# A nanobody against a helix–loop–helix surface of a MarR family regulator

A site made of two helices and a connecting loop poses a problem of mixed chemistry. Charged and polar groups lie among small hydrophobic patches, and a binder must cover the patches without burying polar atoms that lack a partner. The target here was a MarR family DNA-binding transcriptional regulator from Bacteroidota, and the binder was a 112-residue nanobody. Every structure and binding effect described below was computed, and none was measured.

Target sequence: MESFLDQSAGYLINMTALLLKREMTGALSRNKINVTPEQWAILNRLSENSGLSQKEVAKRTFKDNANITRILDKLEKKGMVKRQMDANDRRVWKIHITKEGKRVRDQIEPLAKEILQKATHGIDPKDVQTFNAAAKKMLQNLGQ

Starting nanobody: EVQLVESGGGLVQAGGSLRLSCVASGITVSSNWFAWYRQPPGNERDWVATIGLTLASYADSVKGRFTVSRDNAKNTLYLQMNSLEPEDTATYYCWDIFNNIWGQGTLVTVSS

The two are predicted to dock like this:
């Protein structure tokens, strides 16, 4: 007989996220790549759309403003992002990925794909698509 | 432009073997995930196999009989089908999971 937790989507999503983060942290460590999974997520968002504001980066990575500031500071010290004042609004800083940031992001991408392949092993890819659609709806319902 | 073209289908007797090919253009097969699906006559497409970067996985109905592989030099995916049964009769498609591109399919008919 399965418990309530074993049948709860919320619990299963949370535990899966913890294990995926652990796998990613391990892969980065084994490959001697000096970024965290959270830093890589930010590099990905900036690779998709360079010039995002800090608020936009925070929204797209589900981070609060203080957390995103700390992460961007570390990435800037590593030479992977740059802040540039918006020509049209001096109160707004735009975040740009650097050549080094893009190189590191590209180095990590196959590792992330490998971990996802391990996690979805034996699952029909259309079921993964259905899961993704449901998860996106849950994010919308929670205000994202 | 990403394109996938399947070939190698045909008529085969039960117990026989076929190897299907899926030739990719516009992408490399070594860096992406691909899947094989099949559509039996009058039915929806069913998952057959997935080949990712390091692993392959199979539907229960074909496990042990079918093998998916890739040849990076020819930019081609393969589906080796052994011990074919009449229930394997279908149009077989390859699918580029990340680009969401399907091939046109190749018909496999297994006669008893």
């Amino acid at each position: 007989m399965e418990s309530f937790l074993d049948q709860s989507a919320g619990y299963l999503i949370n535990m899966t996220a913890l294990l995926l983060k652990r796998e990613m942290t391990g892969a980065l460590s084994r490959n001697k790549i000096n970024v965290t999974p959270e830093q890589w997520a930010i590099l990905n968002r900036l690779s998709e759309n360079s010039g995002l504001s800090q608020k936009e980066v925070a929204k797209r990575t589900f981070k609060d403003n203080a957390n995103i500031t700390r992460i961007l500071d570390k990435l800037e010290k590593k030479g992977m992002v740059k802040r540039q004042m918006d020509a049209n609004d001096r109160r707004v800083w735009k975040i740009h990925i650097t050549k080094e940031g893009k190189r590191v992001r590209d180095q990590i991408e196959p590792l992330a794909k490998e971990i996802l392949q391990k996690a979805t092993h034996g699952i029909d890819p259309k079921d993964v698509q259905t899961f993704n659609a449901a998860a996106k709806k849950m994010l919308q319902n929670l205000g994202q | 432009e990403v394109q996938l073209v399947e070939s190698g289908g045909g008529l085969v007797q039960a117990g026989g073997s076929l190897r299907l090919s899926c030739v990719a253009s516009g992408i490399t097969v070594s860096s992406n995930w691909f899947a094989w699906y099949r559509q039996p006559p009058g039915n929806e497409r069913d998952w057959v196999a997935t080949i990712g970067l390091t692993l392959a996985s199979y539907a229960d109905s074909v496990k042990g009989r079918f093998t998916v592989s890739r040849d990076n030099a020819k930019n081609t995916l393969y589906l080796q089908m052994n011990s074919l049964e009449p229930e394997d009769t279908a149009t077989y498609y390859c699918w580029d999971i990340f680009n969401n591109i399907w091939g046109q399919g190749t018909l496999v008919t297994v006669s008893s």

Numbering is sequential along each chain and follows no antibody scheme. Residues cited between 110 and 129 belong to the target, and all lower numbers to the nanobody.

On the target, one helix presented Lys113, Glu114, Leu116, Gln117 and Thr120, a loop ran from His121 to Asp124, and the next helix began at Pro125. The nanobody's CDR1 and CDR2 loops faced the first helix, CDR3 reached both helices, and framework residues Tyr37 and Trp47 met the loop and the turn beyond it. A script chose the edits. Each candidate was built on and compared with the reference, the best design so far, which was initially the starting nanobody.

## The three CDR loops

The first candidate carried Ser57His in CDR2, where the serine had grazed the target's His121 and Gly122. It ranked far lower, and no reliable binding arrangement was found. An imidazole ring may have needed more room than the target's loop allowed.

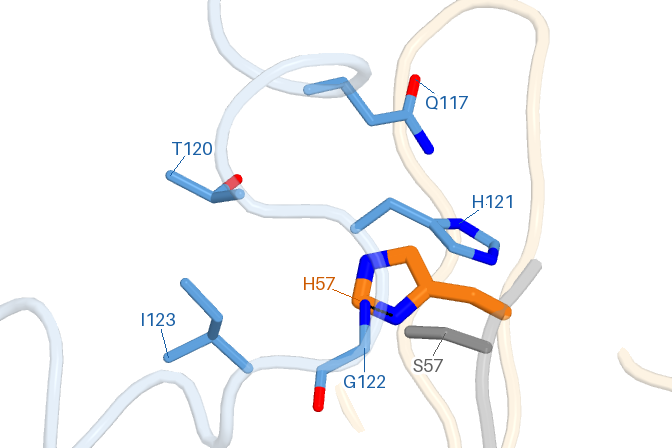
Ser57His near target residues His121 and Gly122, with the old side chain in gray, the new one in orange and the target's residues in blue. Dashes in these pictures mark polar contacts in a single prediction; the description keeps to bonds found in a majority of the models.

Trp33Phe + Ala56Pro changed a CDR1 tryptophan resting against Leu116 and Gln117 and a CDR2 alanine at the fringe of Gln117 and His121. The calculation disfavored the pair and left the complex uncertain. Proline restricts the backbone and could have distorted CDR2, but the two effects could not be separated.

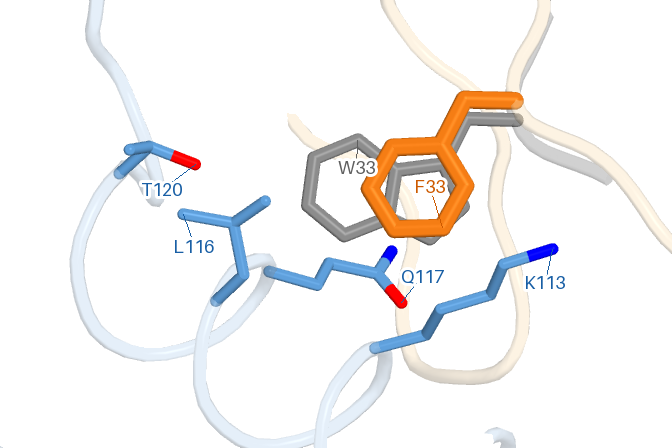
Trp33Phe with the target's Lys113, Leu116, Gln117 and Thr120.

Ile97Trp enlarged a CDR3 side chain that lay against the target's Pro125. The ranking was essentially unchanged, so the edit was not retained. The indole reached Val128 as well as Pro125, and the nanobody's Ser57 gained a hydrogen bond to the Gly122 backbone. These contacts did not explain the absence of a gain.

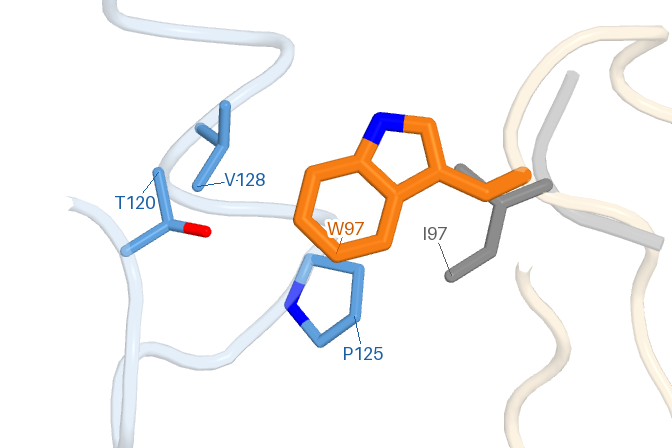
Ile97Trp beside target residues Thr120, Pro125 and Val128.

Trp33Phe + Gly52Thr again replaced the tryptophan on Leu116 and Gln117, this time along with a CDR2 glycine that only brushed Gln117. The modelled interaction got stronger, and this candidate became the reference. Phe33 contacted Lys113, Leu116 and Gln117, while Thr52 both leaned on Gln117 and hydrogen-bonded to it. Phe98 in CDR3 picked up Leu116, although Leu55 lost its backbone hydrogen bond to Gln117. Threonine plausibly suited the glutamine by offering a hydroxyl and a small nonpolar surface, but neither edit was tested alone.

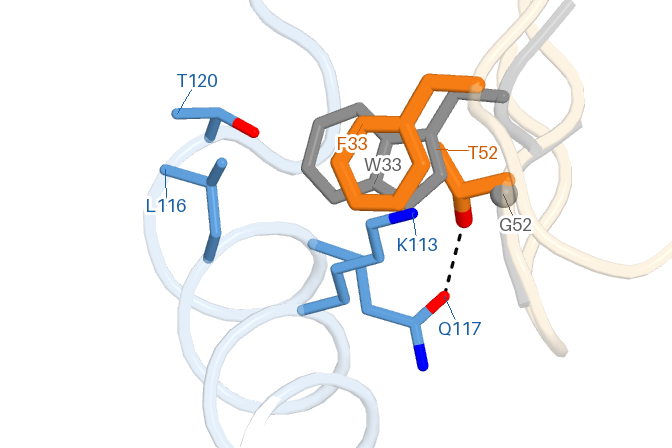
Trp33Phe + Gly52Thr around the target's Lys113, Leu116, Gln117 and Thr120.

## The CDR1 contact with Leu116

Phe33Tyr added a hydroxyl to the ring now seated against Lys113, Leu116 and Gln117. The candidate was expected to be a much weaker binder and could not be placed with confidence. Since the larger tryptophan had been accommodated in the starting design, the likelier difficulty was a polar tip in largely nonpolar surroundings.

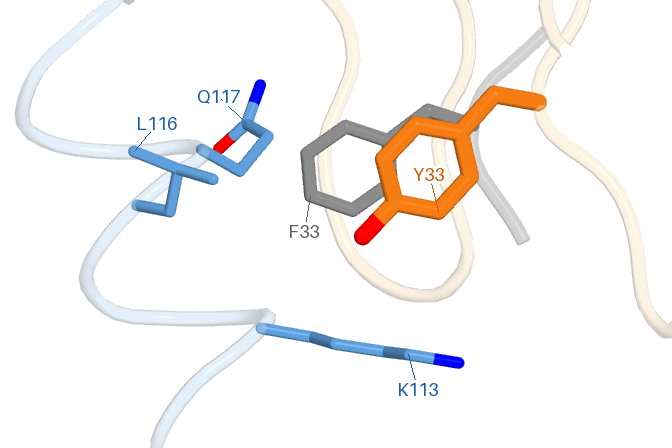
Phe33Tyr facing Lys113, Leu116 and Gln117 of the target.

Phe33Ile exchanged the same ring, with the same neighbors, for a branched aliphatic group. This ranked far below the reference, again without a dependable model. Hydrophobicity alone was apparently insufficient, and the position seemed to need the reach and flat face of an aromatic ring.

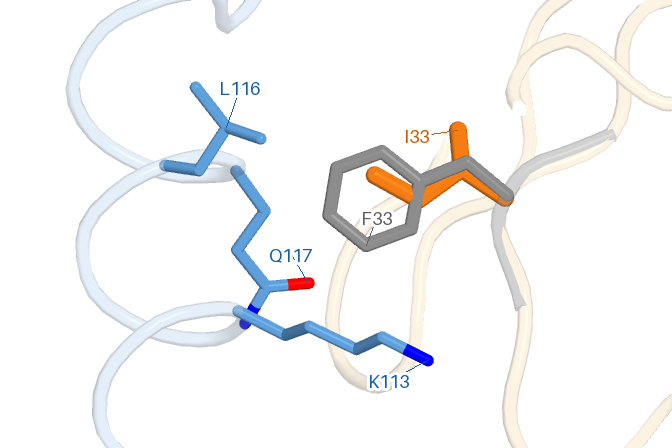
Phe33Ile laid onto the reference's pose, with target residues Lys113, Leu116 and Gln117.

## CDR2 along the first helix and the loop

Leu53Tyr replaced a leucine that lay across the target's Lys113 and Glu114 and bonded to Gln117 through its backbone. The calculation strongly disfavored it and yielded no trustworthy complex. A long, rigid ring may have fitted poorly where leucine nestled against the aliphatic stems of the charged residues.

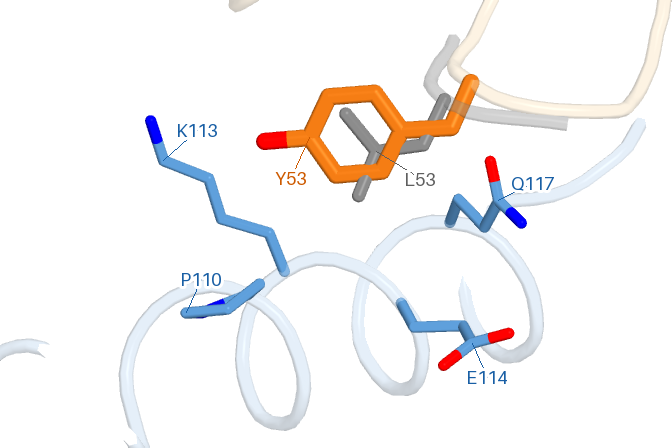
Leu53Tyr with the target's Pro110, Lys113, Glu114 and Gln117.

Ser57Arg put a long, positively charged side chain in place of the serine skimming His121 and Gly122. The modelled interaction became much weaker, and its geometry was unresolved. As with histidine, crowding beside the target's loop was a reasonable explanation.

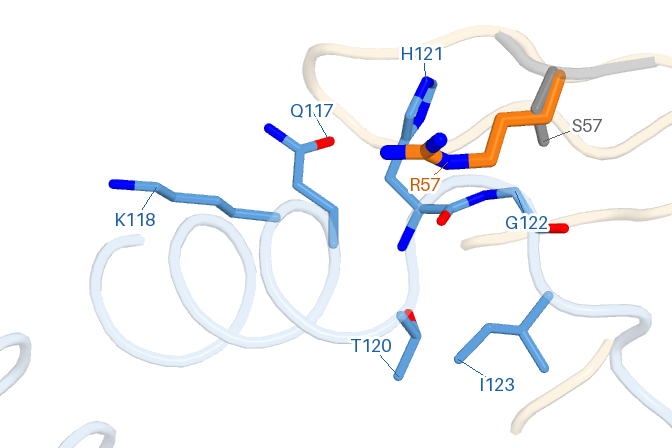
Ser57Arg laid onto the reference's pose, near the target's Gln117, Lys118 and Thr120 through Ile123.

Ala56Phe introduced a ring where alanine had made only marginal contact with His121. This candidate ranked higher and became the reference. Phe56 itself remained just as peripheral, but Leu55 recovered its backbone hydrogen bond to Gln117, while Phe98 lost contact with Lys113. Direct packing did not account for the gain, which may have come from a change in how CDR2 was held.

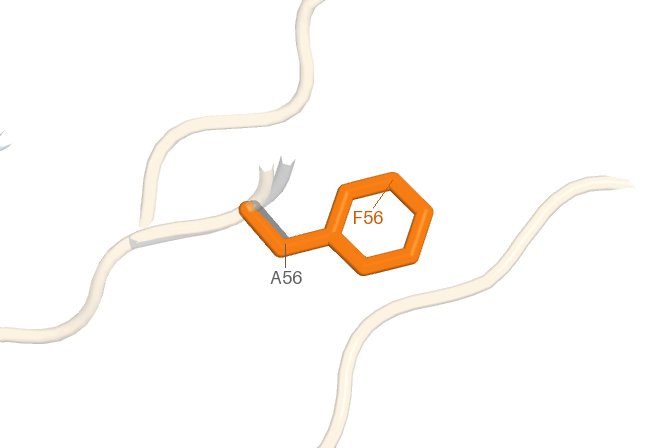
Ala56Phe, with no target residue close enough to be drawn.

Leu53Tyr was then tried on the new reference, whose leucine contacted Lys113, Glu114 and Gln117 and retained its backbone bond to Gln117. It ranked far lower. The tyrosine kept that bond and the contacts with Lys113 and Glu114, but no longer packed against Gln117. Elsewhere, the nanobody lost hydrogen bonds from Asn32 to Lys113 and from Leu55 to Gln117, along with Thr50's contact with Pro125. A new backbone bond from Arg45 to Lys126 and the return of Phe98 to Lys113 evidently did not compensate. The ring seemed to have shifted the wider interface.

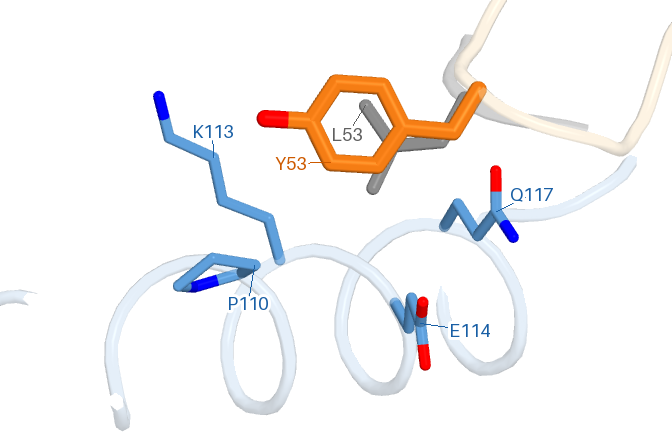
Leu53Tyr in the Phe56 background, beside target residues Pro110, Lys113, Glu114 and Gln117.

Ser57Ile offered a nonpolar replacement for the serine at the edge of His121 and Gly122. A much weaker binder was predicted, with no well-defined placement. Aromatic, charged and aliphatic replacements had now fared alike, suggesting a need for serine's small size, its hydroxyl or both.

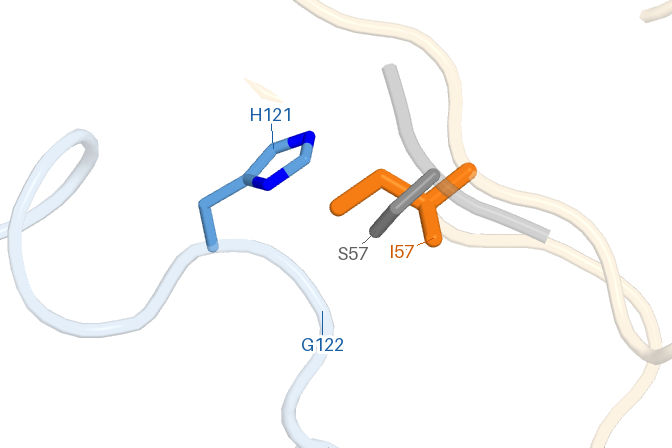
Ser57Ile next to the target's His121 and Gly122.

## The Pro125 patch and the flanking loops

Ile97Met substituted a flexible, unbranched chain for the CDR3 isoleucine on Pro125. The calculation disfavored it heavily and gave no credible arrangement. Isoleucine and tryptophan both present firmer shapes than methionine, which may have mattered against the rigid proline ring.

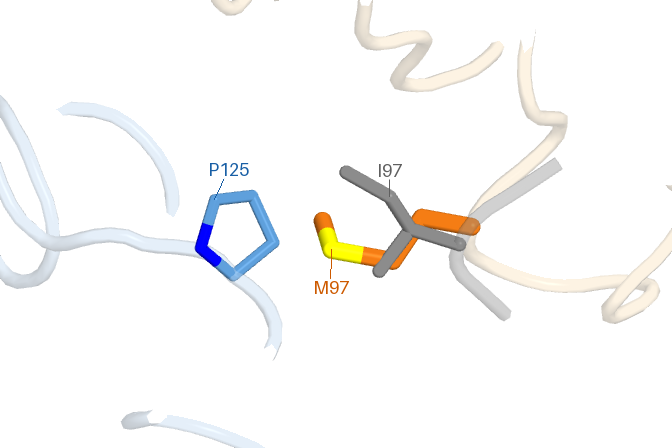
Ile97Met with the target's Pro125.

Ser31Leu + Ser57Ala replaced a CDR1 serine whose backbone bonded to Lys113, together with the serine bordering His121 and Gly122. The pair ranked far lower, and the binding mode was uncertain. Alanine could hardly have caused crowding, so the Ser57 hydroxyl may have mattered, but Leu31 could equally have been responsible.

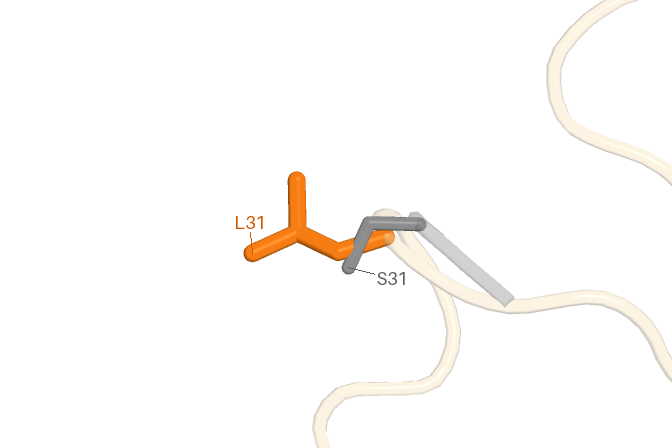
Ser31Leu, with no target residue near enough to be shown.

Thr50Phe placed a large ring at the base of CDR2, where threonine rested against Pro125. The modelled interaction weakened greatly, and no convincing complex emerged. The ring may have been too bulky for the space beside the proline.

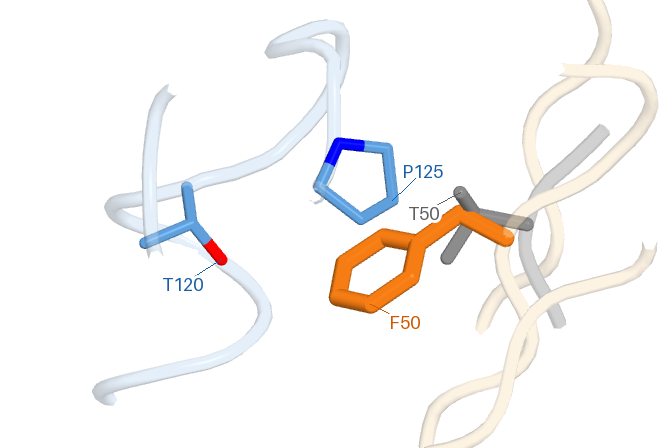
Thr50Phe near target residues Thr120 and Pro125.

Ile97Trp returned to the isoleucine on Pro125, now in a nanobody containing Phe33, Thr52 and Phe56. The calculation favored this candidate, which became the reference. Trp97 spanned Thr120, Pro125 and Val128, and Phe98 regained Lys113, while Thr50 eased away from Pro125. The broad indole probably helped by bridging the two helices. It had not packed against Thr120 in the earlier, neutral attempt, suggesting that its value depended on the surrounding residues.

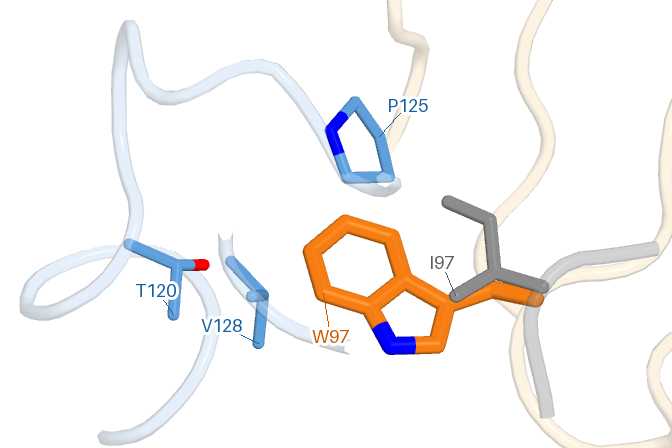
Ile97Trp in the edited background, with the target's Thr120, Pro125 and Val128.

Leu53Ile + Leu55Tyr changed two CDR2 leucines whose backbones bonded to Gln117. Leu53 had also covered Lys113, Glu114 and Gln117, and Leu55 had lain against Gln117 and His121. The result was expected to be a far weaker binder. Ile53 kept its backbone bond but packed only against Lys113, whereas Tyr55 added Lys118 to its neighbors and lost its backbone bond. A looser hold on Gln117 was a plausible cause, though it could not be assigned to either edit.

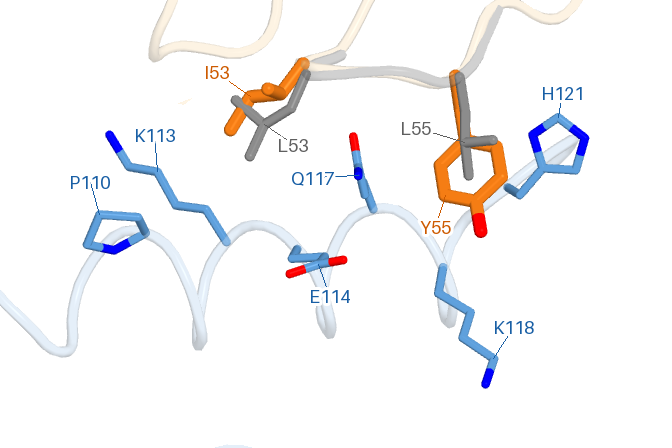
Leu53Ile + Leu55Tyr along the target's Lys113, Glu114, Gln117, Lys118 and His121.

Thr50Met lengthened a side chain that by now only grazed Pro125. The candidate ranked lower. Methionine made no closer contact with the proline, so it may have sacrificed a useful hydroxyl for no return.

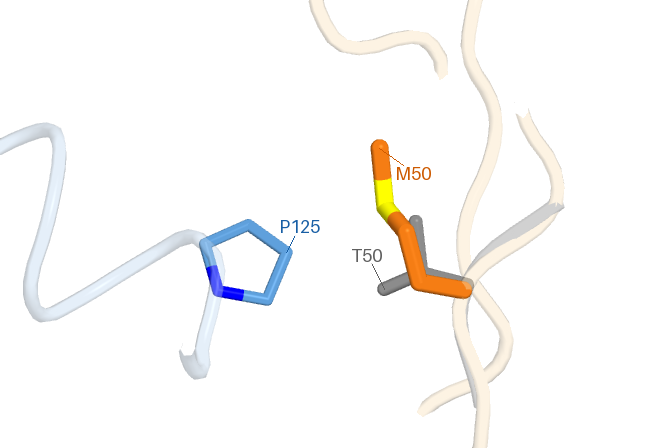
Thr50Met beside the target's Pro125.

Thr50Ile kept the branching of that same lightly touching threonine but made it nonpolar. The modelled interaction got much weaker, even though Ile50 packed against Pro125, so the contacts did not explain the result. All three replacements at this position were larger and lacked the hydroxyl, and either change could have been costly.

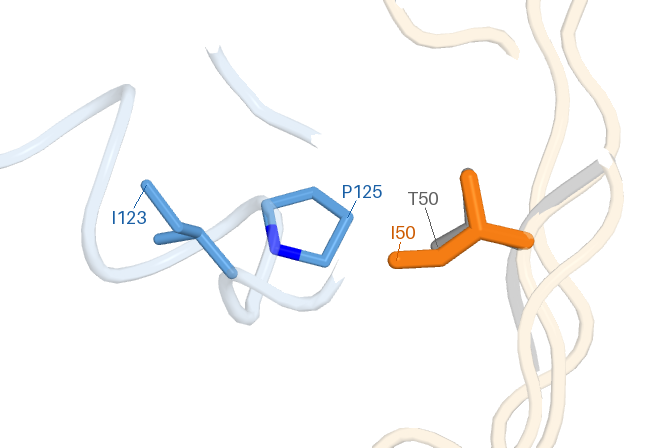
Thr50Ile with target residues Ile123 and Pro125.

## What the target wants from a binder

The best design overall carried Trp33Phe + Gly52Thr + Ala56Phe + Ile97Trp. It ranked far higher than the starting nanobody, and its interface was predicted with confidence.

Final nanobody: EVQLVESGGGLVQAGGSLRLSCVASGITVSSNFFAWYRQPPGNERDWVATITLTLFSYADSVKGRFTVSRDNAKNTLYLQMNSLEPEDTATYYCWDWFNNIWGQGTLVTVSS

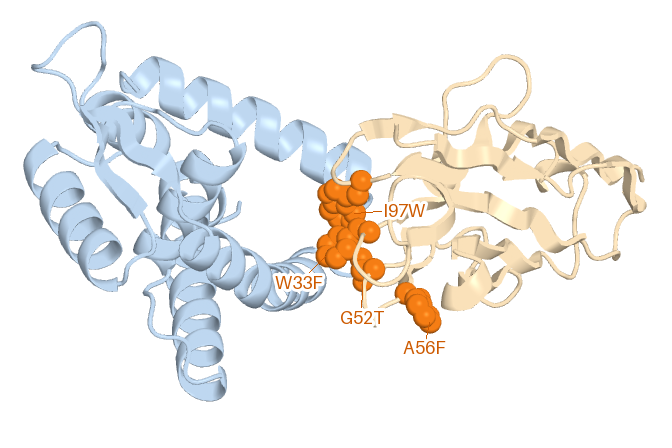
The whole final complex, with the target in pale blue, the nanobody in pale orange and the side chains that differ from the start as orange spheres.

On the first helix, the predictions favored surrounding the target's Gln117 with hydrogen bonds, supplied by Thr52, Thr54 and the backbone of residues 53 to 55. Leucines at 53 and 55 added close packing. Phe33 and Phe98 provided nonpolar rings over Lys113 and Leu116, while Ser31 and Asn32 bonded to Lys113. Phenylalanine was preferred to alanine at 56, apparently for an indirect reason.

Around Pro125, the predictions favored broad aromatic surfaces, with Trp97 joining Trp47 and Trp95 once the earlier edits were in place. Tyr37 bonded to the target's Asp124 and the Lys126 backbone, and Asn100 to Gln129. Apart from position 97, these residues were never varied, so their importance was inferred from contacts alone.

The calculation disfavored tyrosine or isoleucine at 33, tyrosine at 53 and methionine at 97. It also disfavored every replacement tried for Thr50 and Ser57. Although these two residues made little contact in the final complex, the predictions favored keeping them small and hydroxyl-bearing.